Binder design against an SMI1/KNR4 family protein from Acinetobacter modestus

Target sequence: MDIKVRKRSYDIDESVVIAFEKKHNLRIPDQYRQFLIQYNVASVEPFYFFTKHVNDIKPNDSTNDELGVFFGFAGADDPEWDLEWHMDIYVDSGRLSTDFLPIAADGAGNPICIGVADAVYGKIFIWWHEKENDLTCLADDFDSFLNSLRDD

Starting minibinder sequence: MRRRRDELRFRESLFRFRRDNLRYLYSRYQSGSMSGDNADDYEELLIEQYEELLSDNEGISDRQRRIARRMFRYFIDLFRFLYARNHRRRR

Predicted starting complex, target first:
Amino acid sequence: MDIKVRKRSYDIDESVVIAFEKKHNLRIPDQYRQFLIQYNVASVEPFYFFTKHVNDIKPNDSTNDELGVFFGFAGADDPEWDLEWHMDIYVDSGRLSTDFLPIAADGAGNPICIGVADAVYGKIFIWWHEKENDLTCLADDFDSFLNSLRDD
Amino acid sequence: MRRRRDELRFRESLFRFRRDNLRYLYSRYQSGSMSGDNADDYEELLIEQYEELLSDNEGISDRQRRIARRMFRYFIDLFRFLYARNHRRRR
């Protein structure tokens, strides 16, 4: 599948990513790490994906979800796209386990996360933020997640 | 054609709603100006913004209304979290 990537912020180099990894004592999984170095803050097309929420009782007209802009090193200029800010409000706060790194959000503000702990390493999740500890695995790795994106 | 246009308008409304509120909360939290009065003031402002979003997008589906409500709830929860965190530090 052909994924179109559009940069939404300035370019970075690997040193910025290394500094982030050292600060948070984590290693970003390679597929996403290379995407982050190459594009920083970016949107992709297509951007729809399917999800099945276990707690959804009604017939599923809500299975088609929208991926927003991937976070990056946007800083104070664009905090809505800033990786560090989303780490602070979700992970450093204790609202989301340190097993996960938020990398984007869906159309309703649910964080899209990549696993950074051994048990979940490299896997892509959505955190249904209205319910505690309610995560759904979307893909086994970042490239598989990108390849799953579709038009509406 | 009208359905696609309404969908695009709604997505733009949600985008602006999310962006404006994330920027607002970032600014208030970084400056340390999350006071006791801000909890009531911000939640009232958020309700007004949410009602305006729905008013501007009256033709949206029940699914789209649920998405908007989830986004609204997201910011209520985030504000309350940041407010509590900021006040624990100052005590």

All structures and binding outcomes described here were computed, not measured.

1. Glu7Gln altered a residue in binder helix 1 that lay near the like-charged Asp152 of the target. Introduced into the binder, it improved the predicted affinity and gave the new working design. Gln7 only grazed Asp152, so the gain probably came from removing repulsion.

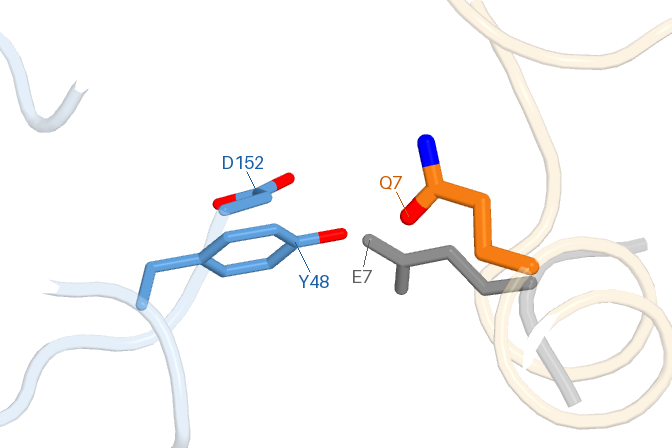
Glu7Gln near target Tyr48 and Asp152, with the old binder overlaid on the new pose, the old side chain gray, the new one orange and target residues blue. The close-ups each come from a single predicted structure, whose polar contacts are dashed; a bond that most other predictions lack is treated as absent in the text.

2. In Glu12Tyr/Met71Tyr, binder Glu12 had lacked a steady target contact, while Met71, in helix 3, had rested against target Ala108. The pair yielded a far looser predicted binder and was discarded. No reliable pose emerged. A rigid ring may have been too bulky beside Ala108, although neither edit was isolated.

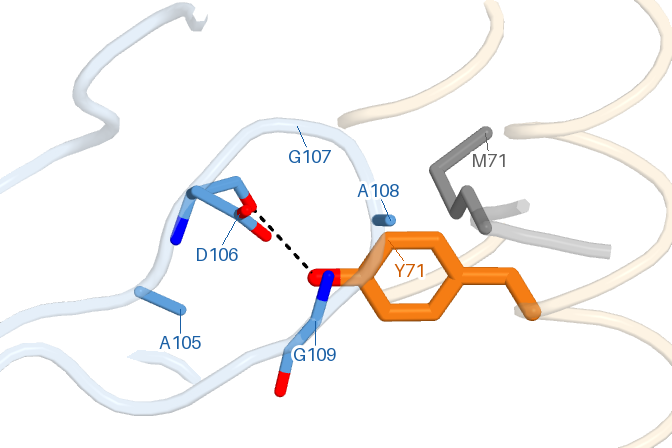
Met71Tyr beside target residues Ala105 through Gly109.

3. Met71Leu replaced the same Ala108 contact on its own. The computed verdict was strongly stabilizing for binding, and this became the working design. Leu71 still met Ala108. Binder Leu14 gained packing on target Gly107 and binder Arg18 a hydrogen bond to the target's Glu80 backbone, though binder Arg23 lost one to the Asp77 backbone. Leucine, less flexible than methionine, may have seated the binder better against this loop.

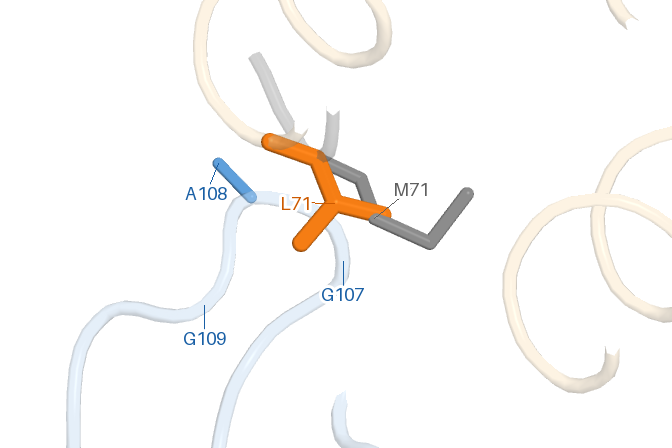
Met71Leu beside target Gly107, Ala108 and Gly109.

4. Arg19Tyr/Leu82Asn changed binder residues that had leaned on target Glu80 and Trp85, respectively. Following these edits, predicted binding was severely impaired, and the working design stood. The variant had no dependable pose. Polar asparagine may have suited the tryptophan poorly, or tyrosine may have crowded Glu80.

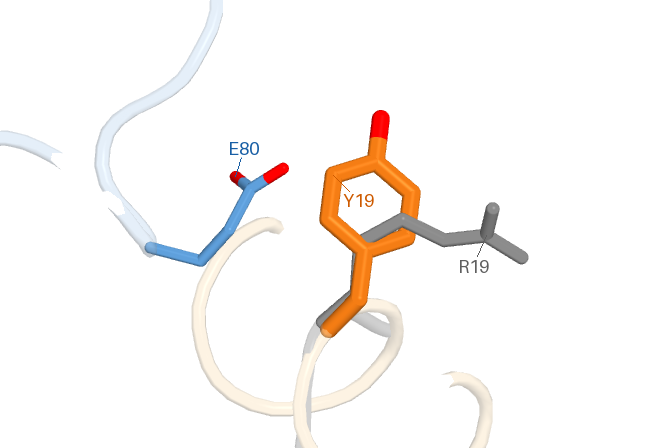
Arg19Tyr near target Glu80, with the variant overlaid on the earlier pose.

5. Tyr29Arg replaced a ring in binder helix 1 that had lain against target Trp85. It appeared to leave predicted affinity lower and was not kept. Arg29 still touched Trp85 and added a salt bridge to target Asp88, but binder Arg11, Leu14 and Phe15 lost contacts with target Leu67, Gly107 and Gly68, respectively. The new charge pair apparently did not repay losses elsewhere along the helix.

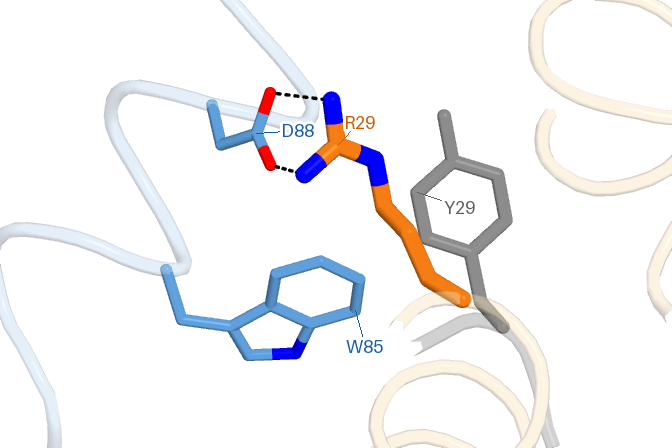
Tyr29Arg with target Trp85 and Asp88.

6. Arg19Ala/Ile67Thr shrank two binder residues: Arg19 had touched target Glu80, and Ile67, in helix 3, target Gly107 and Ala108. Together the edits improved the predicted affinity, and both entered the working design. The smaller residues kept those contacts, while binder Phe15 exchanged target Val69 for Glu66, Asp106 and Gly107. Less bulk may have let the helices settle closer, but the credit could not be divided.

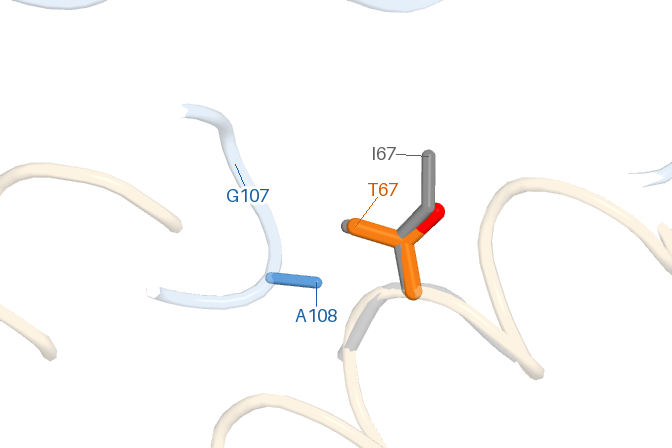
Ile67Thr beside target Gly107 and Ala108.

7. Leu22Ile rearranged a side chain in binder helix 1 that had rested on target Glu80. It yielded a binder predicted to be roughly equivalent to the working design, which was retained. Ile22 reached target Pro79 as well as Glu80, suggesting that either branched hydrocarbon could fit this loop.

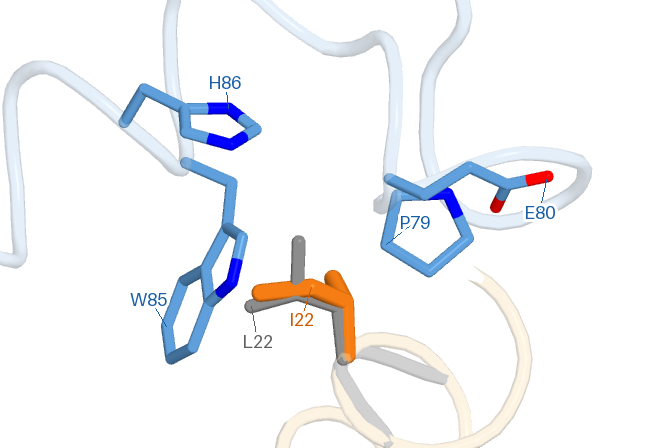
Leu22Ile among target Pro79, Glu80, Trp85 and His86.

8. Leu22Gln/Tyr74Phe altered that Glu80 contact and binder Tyr74, in helix 3, which had hydrogen-bonded to target Tyr90 and nestled against Tyr90, Gly109 and His129. The computed verdict was destabilizing, and the pair was dropped. Gln22 stayed on Glu80 and gained a hydrogen bond to target Trp85, whereas Phe74 lost the Tyr90 bond and the Gly109 contact. Binder Phe15 also left target Glu66 and Asp106. Either the added polarity or the missing hydroxyl could have been responsible.

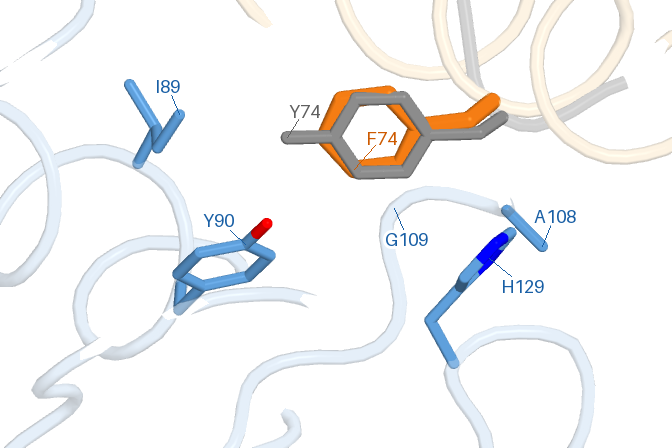
Tyr74Phe among target Ile89, Tyr90, Ala108, Gly109 and His129.

9. Phe15Tyr added a hydroxyl to a ring in binder helix 1 that had touched target Glu66, Gly68, Asp106 and Gly107. Following the edit, the modelled complex showed impaired binding, so Phe15 stayed. Tyr15 retained only Gly68, suggesting that the site could not easily house a longer, polar-tipped ring.

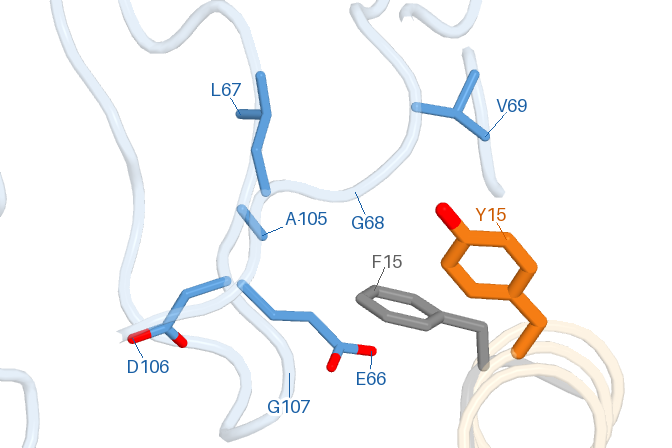
Phe15Tyr between target segments Glu66–Val69 and Ala105–Gly107.

10. Asn21Met/Tyr74Phe combined an edit at binder Asn21, which had no persistent target contact, with removal of the hydroxyl bonded to target Tyr90. Predicted affinity seemed to remain about where it was, and the working design was unchanged. Met21 made no lasting contact either, and Phe74 still lay against target Tyr90 and His129. The hydroxyl therefore looked dispensable, pointing tentatively to Leu22Gln as the liability in variant 8.

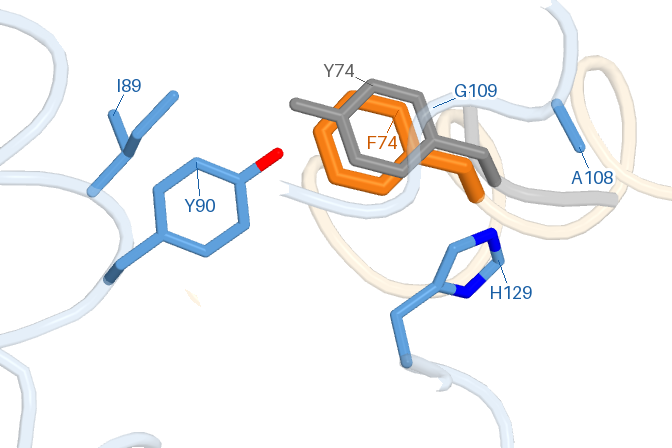
Tyr74Phe with target Ile89, Tyr90, Ala108, Gly109 and His129.

11. Tyr26Ile replaced a ring in binder helix 1 that had spanned target Ala76, Pro79 and Trp85. Introduced into the binder, it greatly compromised the predicted affinity and was rejected. Ile26 no longer reached Ala76, and binder Gln7, Leu14 and Phe15 lost contacts with target Asp152, Gly107 and Glu66, respectively. The broad ring had probably anchored the helix in a way that a shorter side chain could not.

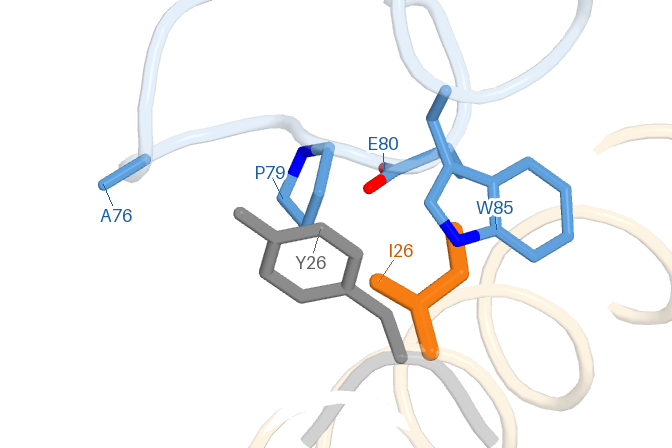
Tyr26Ile among target Ala76, Pro79, Glu80 and Trp85.

12. Ala19Leu/Tyr74His changed the binder's contact with target Glu80 and its ring against target Tyr90, Gly109 and His129. These edits yielded a much looser predicted binder and were set aside. No pose could be trusted. Leucine may have crowded Glu80, or the smaller, more polar histidine may have filled the aromatic site poorly.

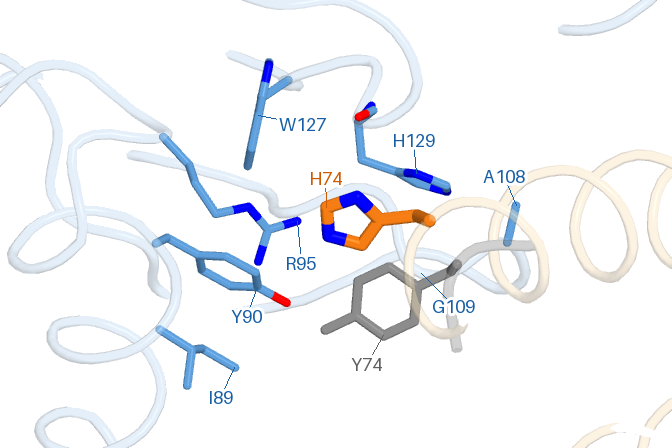
Tyr74His near target Tyr90, Gly109, Trp127 and His129, with the variant overlaid on the earlier pose.

13. Leu71Val/Leu82Met replaced the binder leucines that had met target Ala108 and Trp85, respectively. The computed verdict was strongly destabilizing, and both leucines remained. The placement of the variant was uncertain. Since both edits preserved hydrophobicity, shape probably mattered at one or both positions.

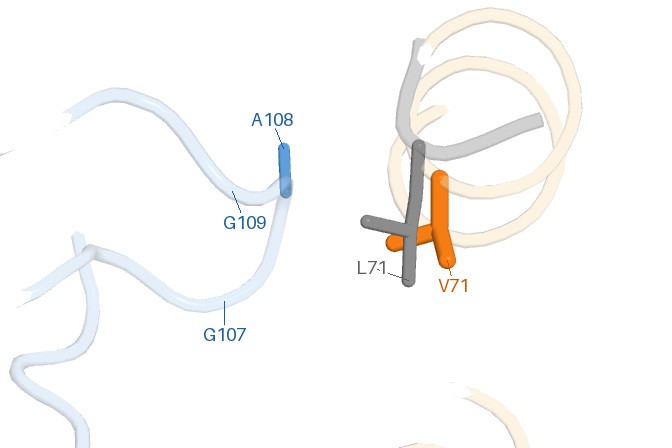
Leu71Val beside target Gly107, Ala108 and Gly109.

14. Phe81Trp enlarged a ring in binder helix 3 that had lain on target Ser93 and Arg95. Following the edit, predicted binding was essentially unchanged, and Phe81 was kept. Trp81 held those contacts and also reached target Ile89, so the site seemed to allow extra bulk without rewarding it.

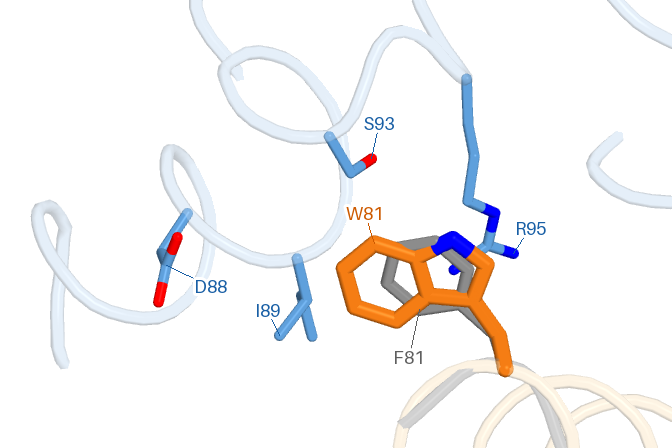
Phe81Trp with target Asp88, Ile89, Ser93 and Arg95.

15. Phe15Val/Tyr74Phe altered the binder rings that had sat by target Gly68 and Gly107 and by target Tyr90, respectively. The pair appeared to leave predicted affinity lower and was not adopted. Val15 merely brushed target Val69 and Trp81, while Phe74 stayed against Tyr90 and His129. Because variant 10 had tolerated Phe74, losing the ring at position 15 was the likelier cause.

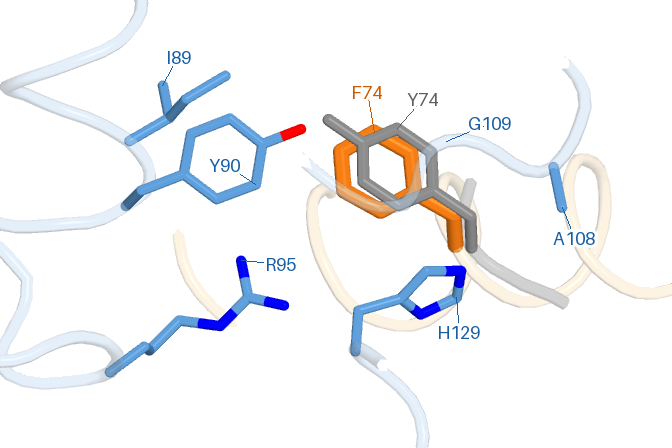
Tyr74Phe surrounded by target Ile89, Tyr90, Arg95, Ala108, Gly109 and His129.

16. Thr67Ser removed a methyl group from the binder residue touching target Gly107 and Ala108. Introduced alone, it compromised the predicted affinity, and Thr67 stayed. Ser67 met only Ala108, and binder Tyr74 lost its contact with target Gly109. The methyl had probably helped fill the space against this loop.

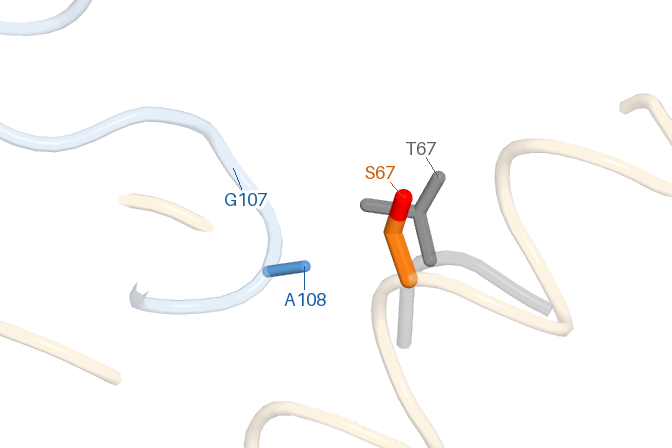
Thr67Ser beside target Gly107 and Ala108.

17. Leu14Met/Phe15Tyr changed neighbors in binder helix 1 that had both touched target Gly107, with Phe15 also meeting Glu66, Gly68 and Asp106. The pair yielded a looser predicted binder and was discarded. Met14 scarcely reached Gly107, and Tyr15 lay only against target Gly68 and Val69. The result resembled Phe15Tyr alone, leaving the effect of methionine unclear.

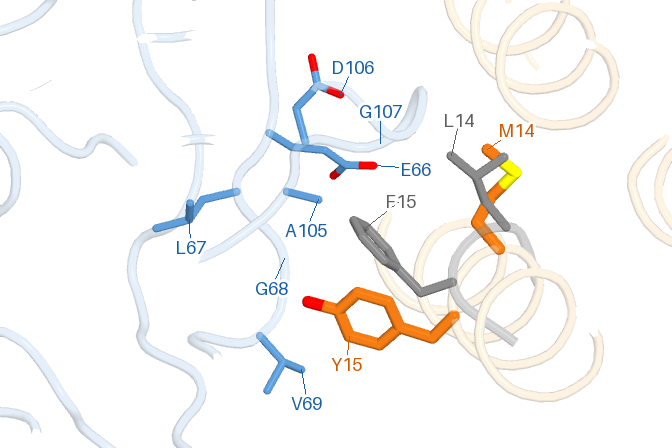
Leu14Met/Phe15Tyr near target segments Glu66–Val69 and Ala105–Gly107.

18. Tyr74Lys put a flexible, charged chain in place of the binder ring that had met target Tyr90, Gly109 and His129. The computed verdict was strongly destabilizing, and the edit was rejected. Lys74 touched only target Ala108, and the binder shifted its pose. New contacts, including a salt bridge from binder Glu12 to target Arg8, apparently could not replace the aromatic anchor.

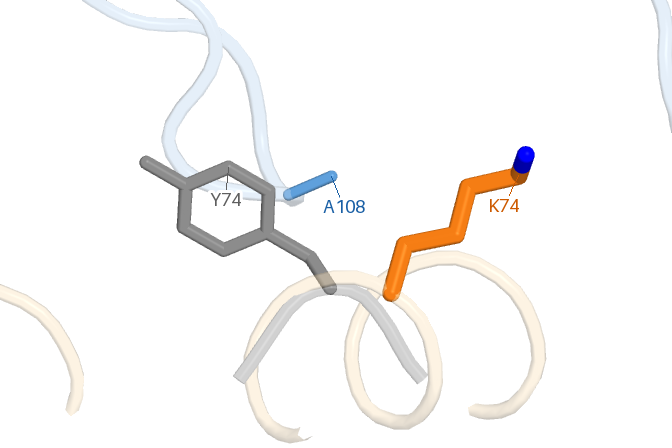
Tyr74Lys near target Ala108, with the old binder overlaid on the new pose.

The best design overall was variant 6, carrying Glu7Gln/Arg19Ala/Ile67Thr/Met71Leu. It was predicted to bind far better than the starting design, with a confidently modelled interface.

Its sequence: MRRRRDQLRFRESLFRFRADNLRYLYSRYQSGSMSGDNADDYEELLIEQYEELLSDNEGISDRQRRTARRLFRYFIDLFRFLYARNHRRRR

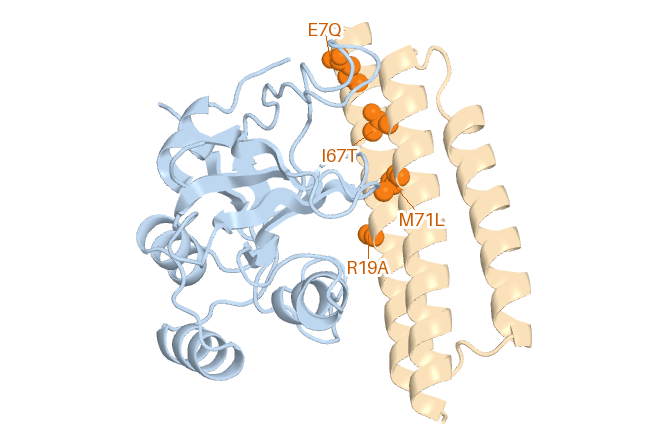
The whole final complex, with the target pale blue, the binder pale orange and the side chains that differ from the start shown as orange spheres.

For this target, the predictions favored an interface carried by aromatic residues on binder helices 1 and 3: Phe15 against target Gly68 and Gly107, Tyr26 across target Ala76, Pro79 and Trp85, Tyr29 on Trp85, and tyrosine, or probably phenylalanine, at position 74 against target Tyr90 and His129. Beside the target's Gly107–Ala108 loop they favored a close fit, with leucine at binder position 71 and threonine rather than serine at 67. A neutral residue was preferred at binder position 7, opposite target Asp152. Alanine at 19 and leucine at 82 also suited the binder, although these positions were edited only in pairs. Binder position 22 accepted leucine or isoleucine, and 81 phenylalanine or tryptophan. Binder Arg11, Arg23 and Arg85 paired with acidic target residues, but their importance went untested.

The predictions argued against exchanging the binder's anchoring rings for smaller or charged side chains, adding a hydroxyl at position 15, or trading hydrophobic packing for a new salt bridge or hydrogen bond.